# Design review: a minibinder against the toxin RelE

The target was the bacterial addiction module toxin RelE.

Target sequence: MARVIYSNAALADFERIIEFLLQQAPDSAQSALEQIRGAVTILESYPEIGRRVDGERRELVVRYGASGYVALYRFDPVHNVARILRIRHQREAGYRD

Starting binder sequence: MTALERLEARLSAPRFIIVKSLLKDGGEPAAERIVSYLKNVLPEDDEASIRQLVAELQEEAAQ

Structure prediction before any mutation:
């Protein structure tokens, strides 16, 4: 099975998403995080399931109720590692720095 | 105080929620993810201190 690793940028994206939810829907913050983590574990078995967005990078869509999140990741078949690069809400224009 | 309670006092709520979520996986892969994360968000601590804290967190979670 592939290992799933979060980059520092992806973890910072998580922090931003959780902070927003704590302000807007605090009861949902932990549940949304768990849904995103649970969905990305599918990459352990199917690391190439995400939609290709360029040569090496893929996106995995994660639904949470009426909302959705997108995880940008790269699969390294040499080391059998799926690295989560960024996470955004579906309605965001892109990824933040 | 537990290791988890000491850590909660040092982290923002979003960061603490992330650590609690990572702790649910258990084992060495989970420990390495938590160490990597805490090295980034607790830059004042050296790696040995962070690894000790993570070991305590996992021991407490196993209770």
């Amino acid at each position: 099975m592939a290992r799933v690793i979060y980059s520092n940028a992806a973890l910072a994206d998580f922090e931003r998403i959780i902070e927003f939810l704590l302000q807007q829907a605090p009861d949902s913050a932990q549940s949304a995080l768990e849904q995103i983590r649970g969905a990305v574990t599918i990459l352990e078995s199917y690391p190439e399931i995400g939609r290709r967005v360029d040569g090496e990078r893929r996106e995995l869509v994660v639904r949470y109720g009426a909302s959705g999140y997108v995880a940008l990741y790269r699969f390294d078949p040499v080391h059998n590692v799926a690295r989560i690069l960024r996470i955004r809400h579906q309605r965001e224009a892109g990824y933040r720095d | 105080m537990t290791a988890l309670e000491r850590l909660e006092a040092r982290l923002s709520a979003p960061r603490f929620i992330i650590v609690k979520s990572l702790l649910k996986d258990g084992g060495e892969p989970a420990a390495e993810r938590i160490v990597s994360y805490l090295k980034n968000v607790l830059p004042e601590d050296d790696e040995a201190s962070i690894r000790q804290l993570v070991a305590e967190l996992q021991e407490e979670a196993a209770q």

Every structure and binding effect described here was a computational prediction, not a measurement.

## Helices 2 and 3 at the interface rim

The first design carried I17V in binder helix 2, where Ile17 lay against the target's Ile18 and Leu22. The predicted outcome was essentially unchanged affinity, and the starting design remained the incumbent. Val17 kept target Ile18 and exchanged Leu22 for Gln30, apparently an even trade.

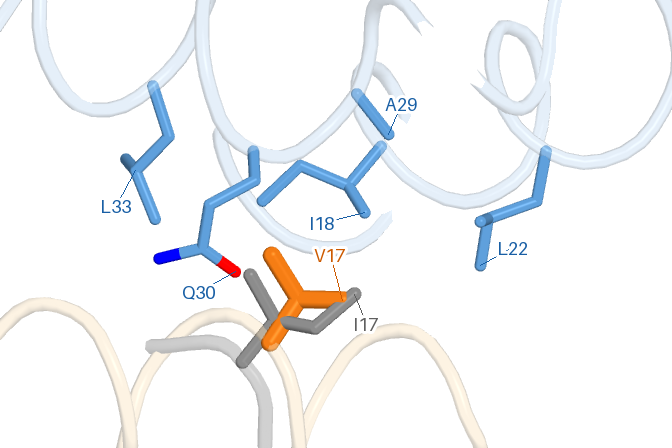
I17V near target Ile18, Leu22 and Gln30, with the old side chain gray, the new one orange and target residues blue. Throughout, dashed lines are the polar contacts of just the one model drawn; the text counts only contacts that most of the models share.

P29E replaced a proline in binder helix 3 that had no lasting contact with RelE. This variant was predicted to bind more strongly and became the incumbent. Glu29 only grazed target Arg3, so contacts explained little, although attraction between the opposite charges may have helped.

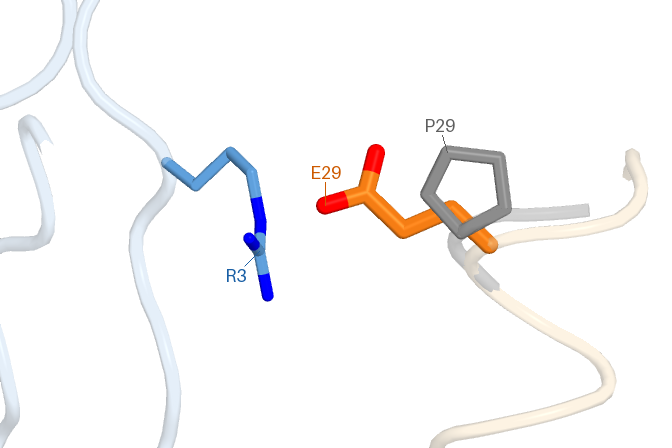
P29E beside target Arg3.

I17H changed binder Ile17, which in the incumbent touched target Ile18, Leu22 and Gln30. The computed outcome for engagement of RelE was no real change, and the edit was dropped. His17 kept only Leu22, and binder Ser21 lost a hydrogen bond to target Arg37. New contacts, including a salt bridge from binder Arg33 to target Glu44, may have offset the losses.

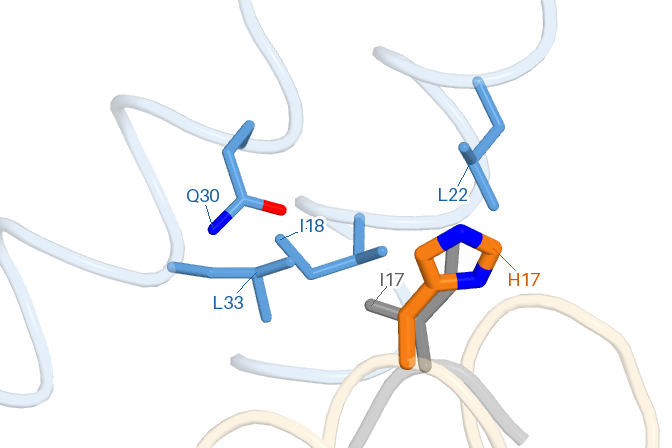
I17H with target Ile18, Leu22, Gln30 and Leu33.

## Helix 2 against the target's helices

D25Y put an aromatic ring in place of binder Asp25, which formed a salt bridge with target Arg37. Relative to the incumbent, it made a far poorer predicted binder and was discarded. The binder adopted a different pose, with Tyr25 against target Glu19 and Leu22. The charge pair, which tyrosine could not supply, had probably helped orient the helix.

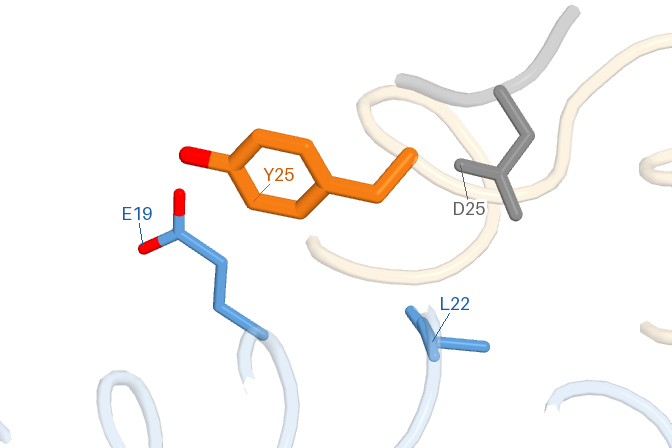
D25Y near target Glu19 and Leu22, with the old binder superimposed on the new pose.

The next design combined I18M and K24L. Binder Ile18 rested against target Phe14, Glu15 and Ile18, while binder Lys24 formed a salt bridge with target Glu34. The predicted outcome was a loss of affinity, and neither edit was kept. Met18 gained target Leu11 and Leu33 but left Glu15, and Leu24 touched Glu34 without pairing with its charge. The cost could have come from the more flexible methionine, the leucine beside an acid, or both.

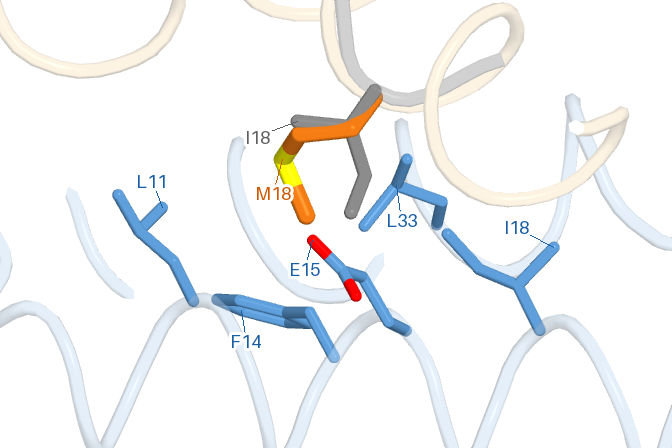
I18M among target Leu11, Phe14, Glu15, Ile18 and Leu33.

R15E reversed the charge of binder Arg15, which lay along target Glu15 and formed a salt bridge with it. The variant was expected to bind far less strongly and was rejected. It could not be placed reliably on RelE, plausibly because an attraction had become a repulsion between two acids.

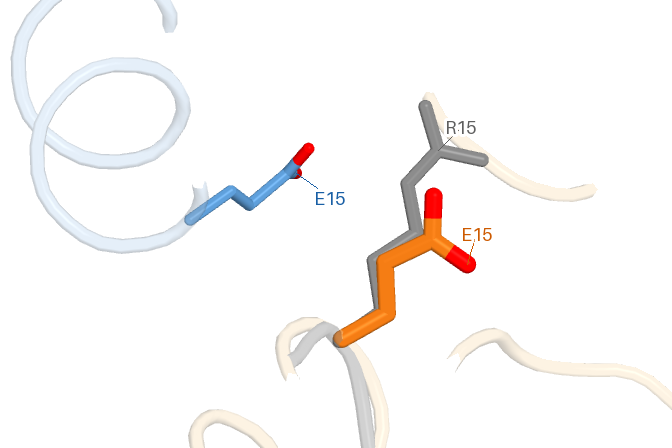
R15E beside target Glu15, with the variant superimposed on the earlier design's pose.

R15Q and L22Y came together, replacing the binder's partner for target Glu15 and a leucine that only brushed target Arg37. The modelled outcome for engagement was a large loss, so the incumbent stayed. No dependable binding arrangement emerged. Neutral glutamine could not preserve the salt bridge, but the tyrosine's share of the loss could not be separated out.

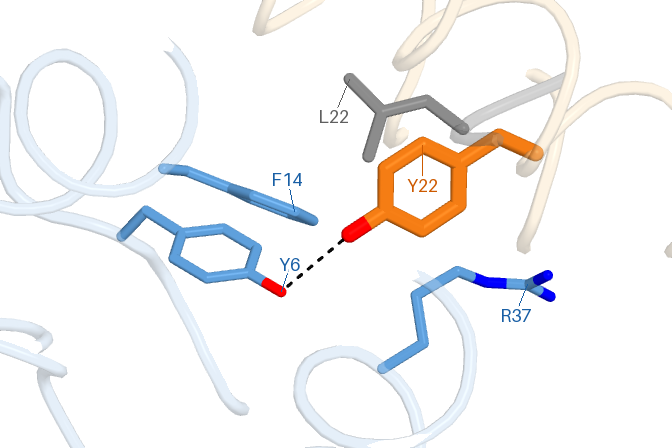
L22Y with target Tyr6, Phe14 and Arg37.

S21R enlarged binder Ser21, which sat against target Leu33 and hydrogen-bonded to Glu34 and Arg37, with a backbone hydrogen bond to Arg37 as well. Compared with the incumbent, this made a much poorer predicted binder, and it was dropped. Its position on the target was uncertain. Arginine was probably too long for this close approach, and it would have brought positive charge next to target Arg37.

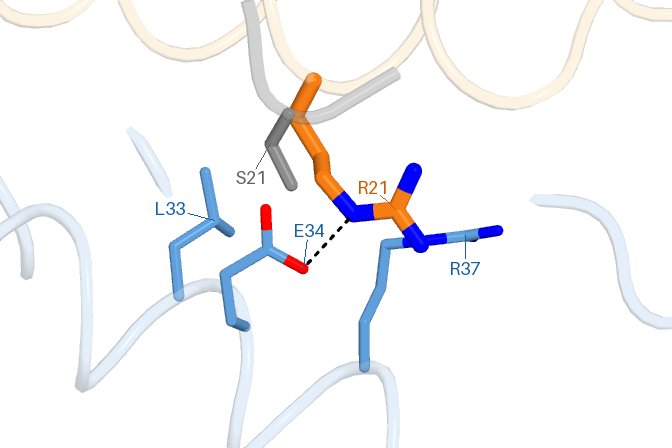
S21R with target Leu33, Glu34 and Arg37.

R15L put a hydrophobic side chain where binder Arg15 paired with target Glu15. The predicted outcome was a large loss of affinity, and arginine stayed. Again, no trustworthy complex emerged. Designs with acidic, neutral polar and hydrophobic replacements had all fared badly, which suggested that this position needed arginine's positive charge and perhaps its reach.

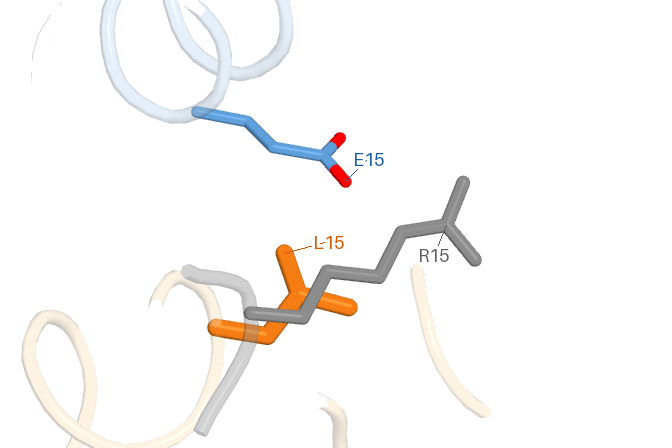
R15L beside target Glu15.

## Helix 3 and its neighbouring helices

I17E was paired with R33M. Binder Ile17 touched target Ile18, Leu22 and Gln30, while Arg33 in binder helix 3 sat near the like charge of target Arg37. The variant was predicted to bind about as strongly as the incumbent and was not adopted. The pose shifted: Met33 settled against target Tyr6, Leu11 and Phe14, Glu17 only skimmed Gln30, and binder Pro14 lost much of its packing. Gains in one area may have balanced losses in the other.

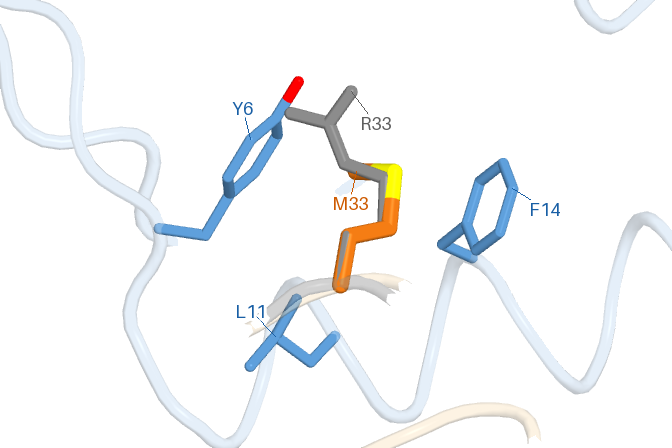
R33M near target Tyr6, Leu11 and Phe14, with the old binder superimposed on the new pose.

A9E changed an alanine in binder helix 1 that made no consistent contact with RelE. Computed engagement was about the same, and alanine was retained. Glu9 also stayed clear of the target, which likely explained the indifference, although binder Glu29 now rested against target Arg3.

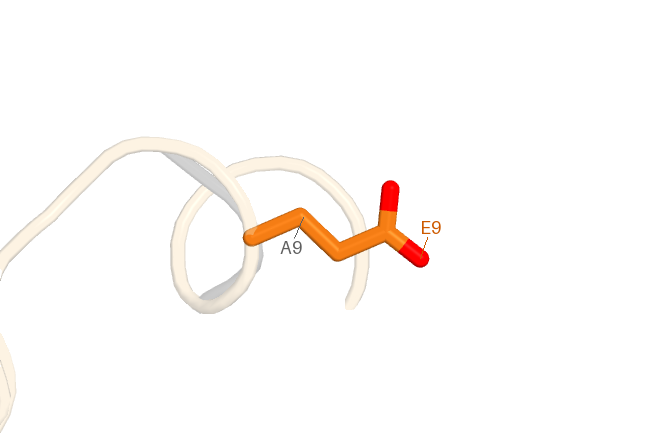
A9E, with no target residue close enough to be drawn.

L22F in helix 2 came with V41I in helix 3. Binder Leu22 had only marginal contact with target Arg37, as did binder Val41 with target Glu15. Relative to the incumbent, the pair made a better predicted binder, and both edits were carried forward alongside P29E. Phe22 nestled against target Tyr6, Leu11 and Arg37, while Ile41 still hardly reached Glu15. Binder Lys24 also gained packing with target Glu34, and binder Arg33 with target Tyr6. An aromatic ring filling space that leucine left open was a plausible explanation, but neither edit was tested alone.

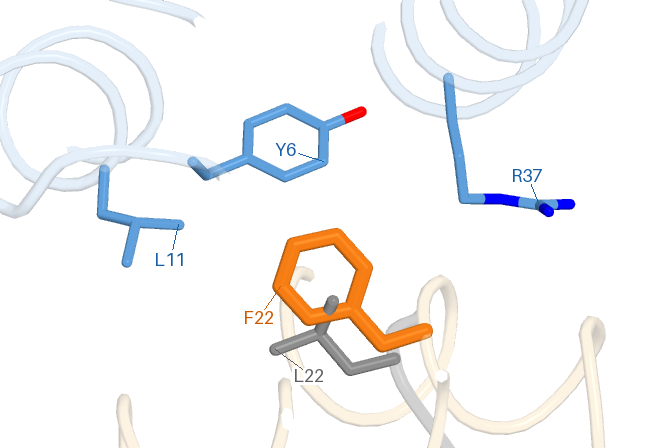
L22F with target Tyr6, Leu11 and Arg37.

## The ends of helix 2

K24G and N40D were made together. Binder Lys24 lay against target Glu34 in a salt bridge, and Asn40 in binder helix 3 lightly touched target Asn8. The predicted outcome was no appreciable change in affinity, and the incumbent stood. Gly24 lost contact with RelE and Asp40 packed against Asn8, while binder Arg33 left target Tyr6 for the vicinity of Arg37. The salt bridge seemed either dispensable or compensated for.

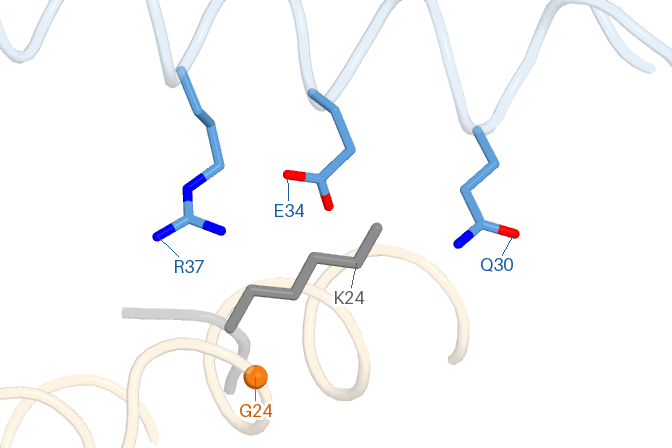
K24G with target Gln30, Glu34 and Arg37.

A13P altered binder Ala13, which just reached target Leu22 from the beginning of helix 2. The variant was expected to bind about equally well and was not kept. Pro13 made the same glancing contact. Proline is often tolerated at the start of a helix, which may have been why it cost nothing evident.

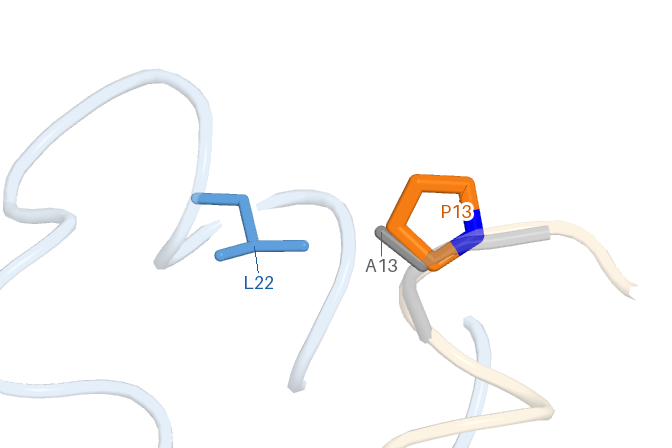
A13P beside target Leu22.

K24H changed only the binder's salt-bridge partner for target Glu34. The modelled outcome for engagement was little or no change, so lysine stayed. His24 made no stable target contact, while binder Asn40 gained packing with target Asn8. This supported the inference that the bridge contributed little, and hinted that its removal alone had not caused the earlier loss with I18M and K24L.

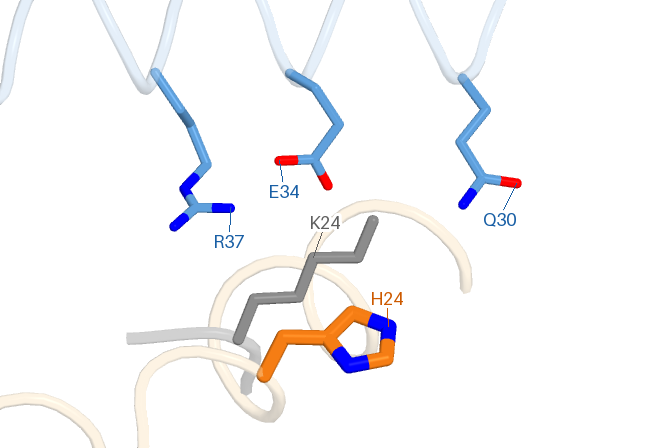
K24H with target Gln30, Glu34 and Arg37.

## Helix 3 against the target's strand

R33Q shortened and neutralized binder Arg33, which hydrogen-bonded to the backbone of target Val4 and leaned on Tyr6. Against the incumbent, the edit made a better predicted binder, and it was kept. Gln33 lay against target Ile5 and hydrogen-bonded to the backbone of Tyr6. Elsewhere, binder Asn40 gained packing with target Asn8, and binder Ser21 lost its hydrogen bond to target Glu34. An amide can both donate and accept hydrogen bonds, which probably suited the strand's backbone. Removing a positive charge near target Arg37 may also have helped.

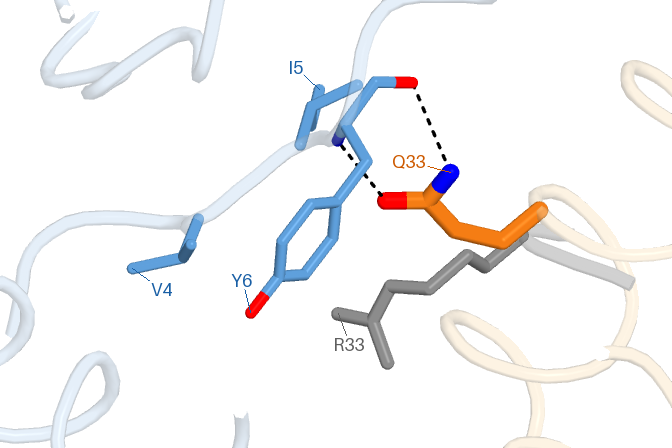
R33Q with target Val4, Ile5 and Tyr6.

## The whole interface

The best design carried P29E, L22F, V41I and R33Q. It was predicted to bind far better than the starting design, with a confidently modelled interface in which binder Glu29 formed a salt bridge with target Arg3.

Final binder sequence: MTALERLEARLSAPRFIIVKSFLKDGGEEAAEQIVSYLKNILPEDDEASIRQLVAELQEEAAQ

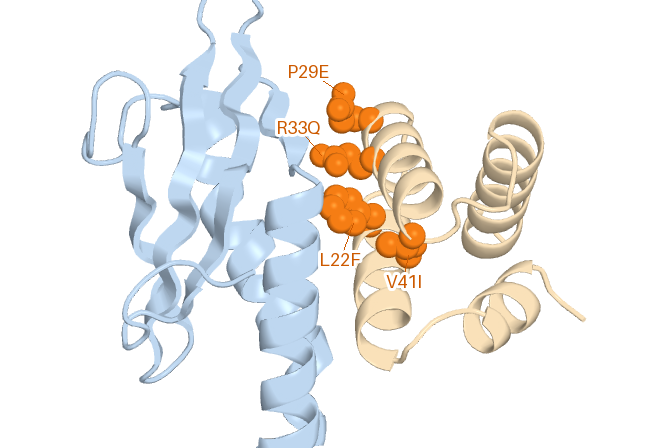
The final complex, with the target pale blue, the binder pale orange and side chains that differ from the start as orange spheres.

The predictions favored a binder whose helix 2 offered a hydrophobic face between two charged anchors: Arg15 for target Glu15, and Asp25 for target Arg37. Binder Pro14, Ile17 and Ile18 covered the patch formed by target Phe14, Ile18 and Leu22, while a small, polar Ser21 fitted against target Leu33 and Arg37. Binder Phe22, favored in combination with Ile41, extended the packing to target Tyr6 and Leu11.

On helix 3, they favored an acid at position 29 facing target Arg3 and a neutral amide at position 33 along the target's strand. Binder Tyr37 touched target Leu11 and hydrogen-bonded to Glu15, but was never varied. Binder positions 9, 13, 17 and 24 each tolerated a single edit without predicted gain.

The changes to avoid, according to the predictions, were removing the positive charge at binder position 15, exchanging the acid at 25 for an aromatic ring, and putting a large, positively charged side chain at 21. The combination of Met18 and Leu24 in the binder was also disfavored, though less severely.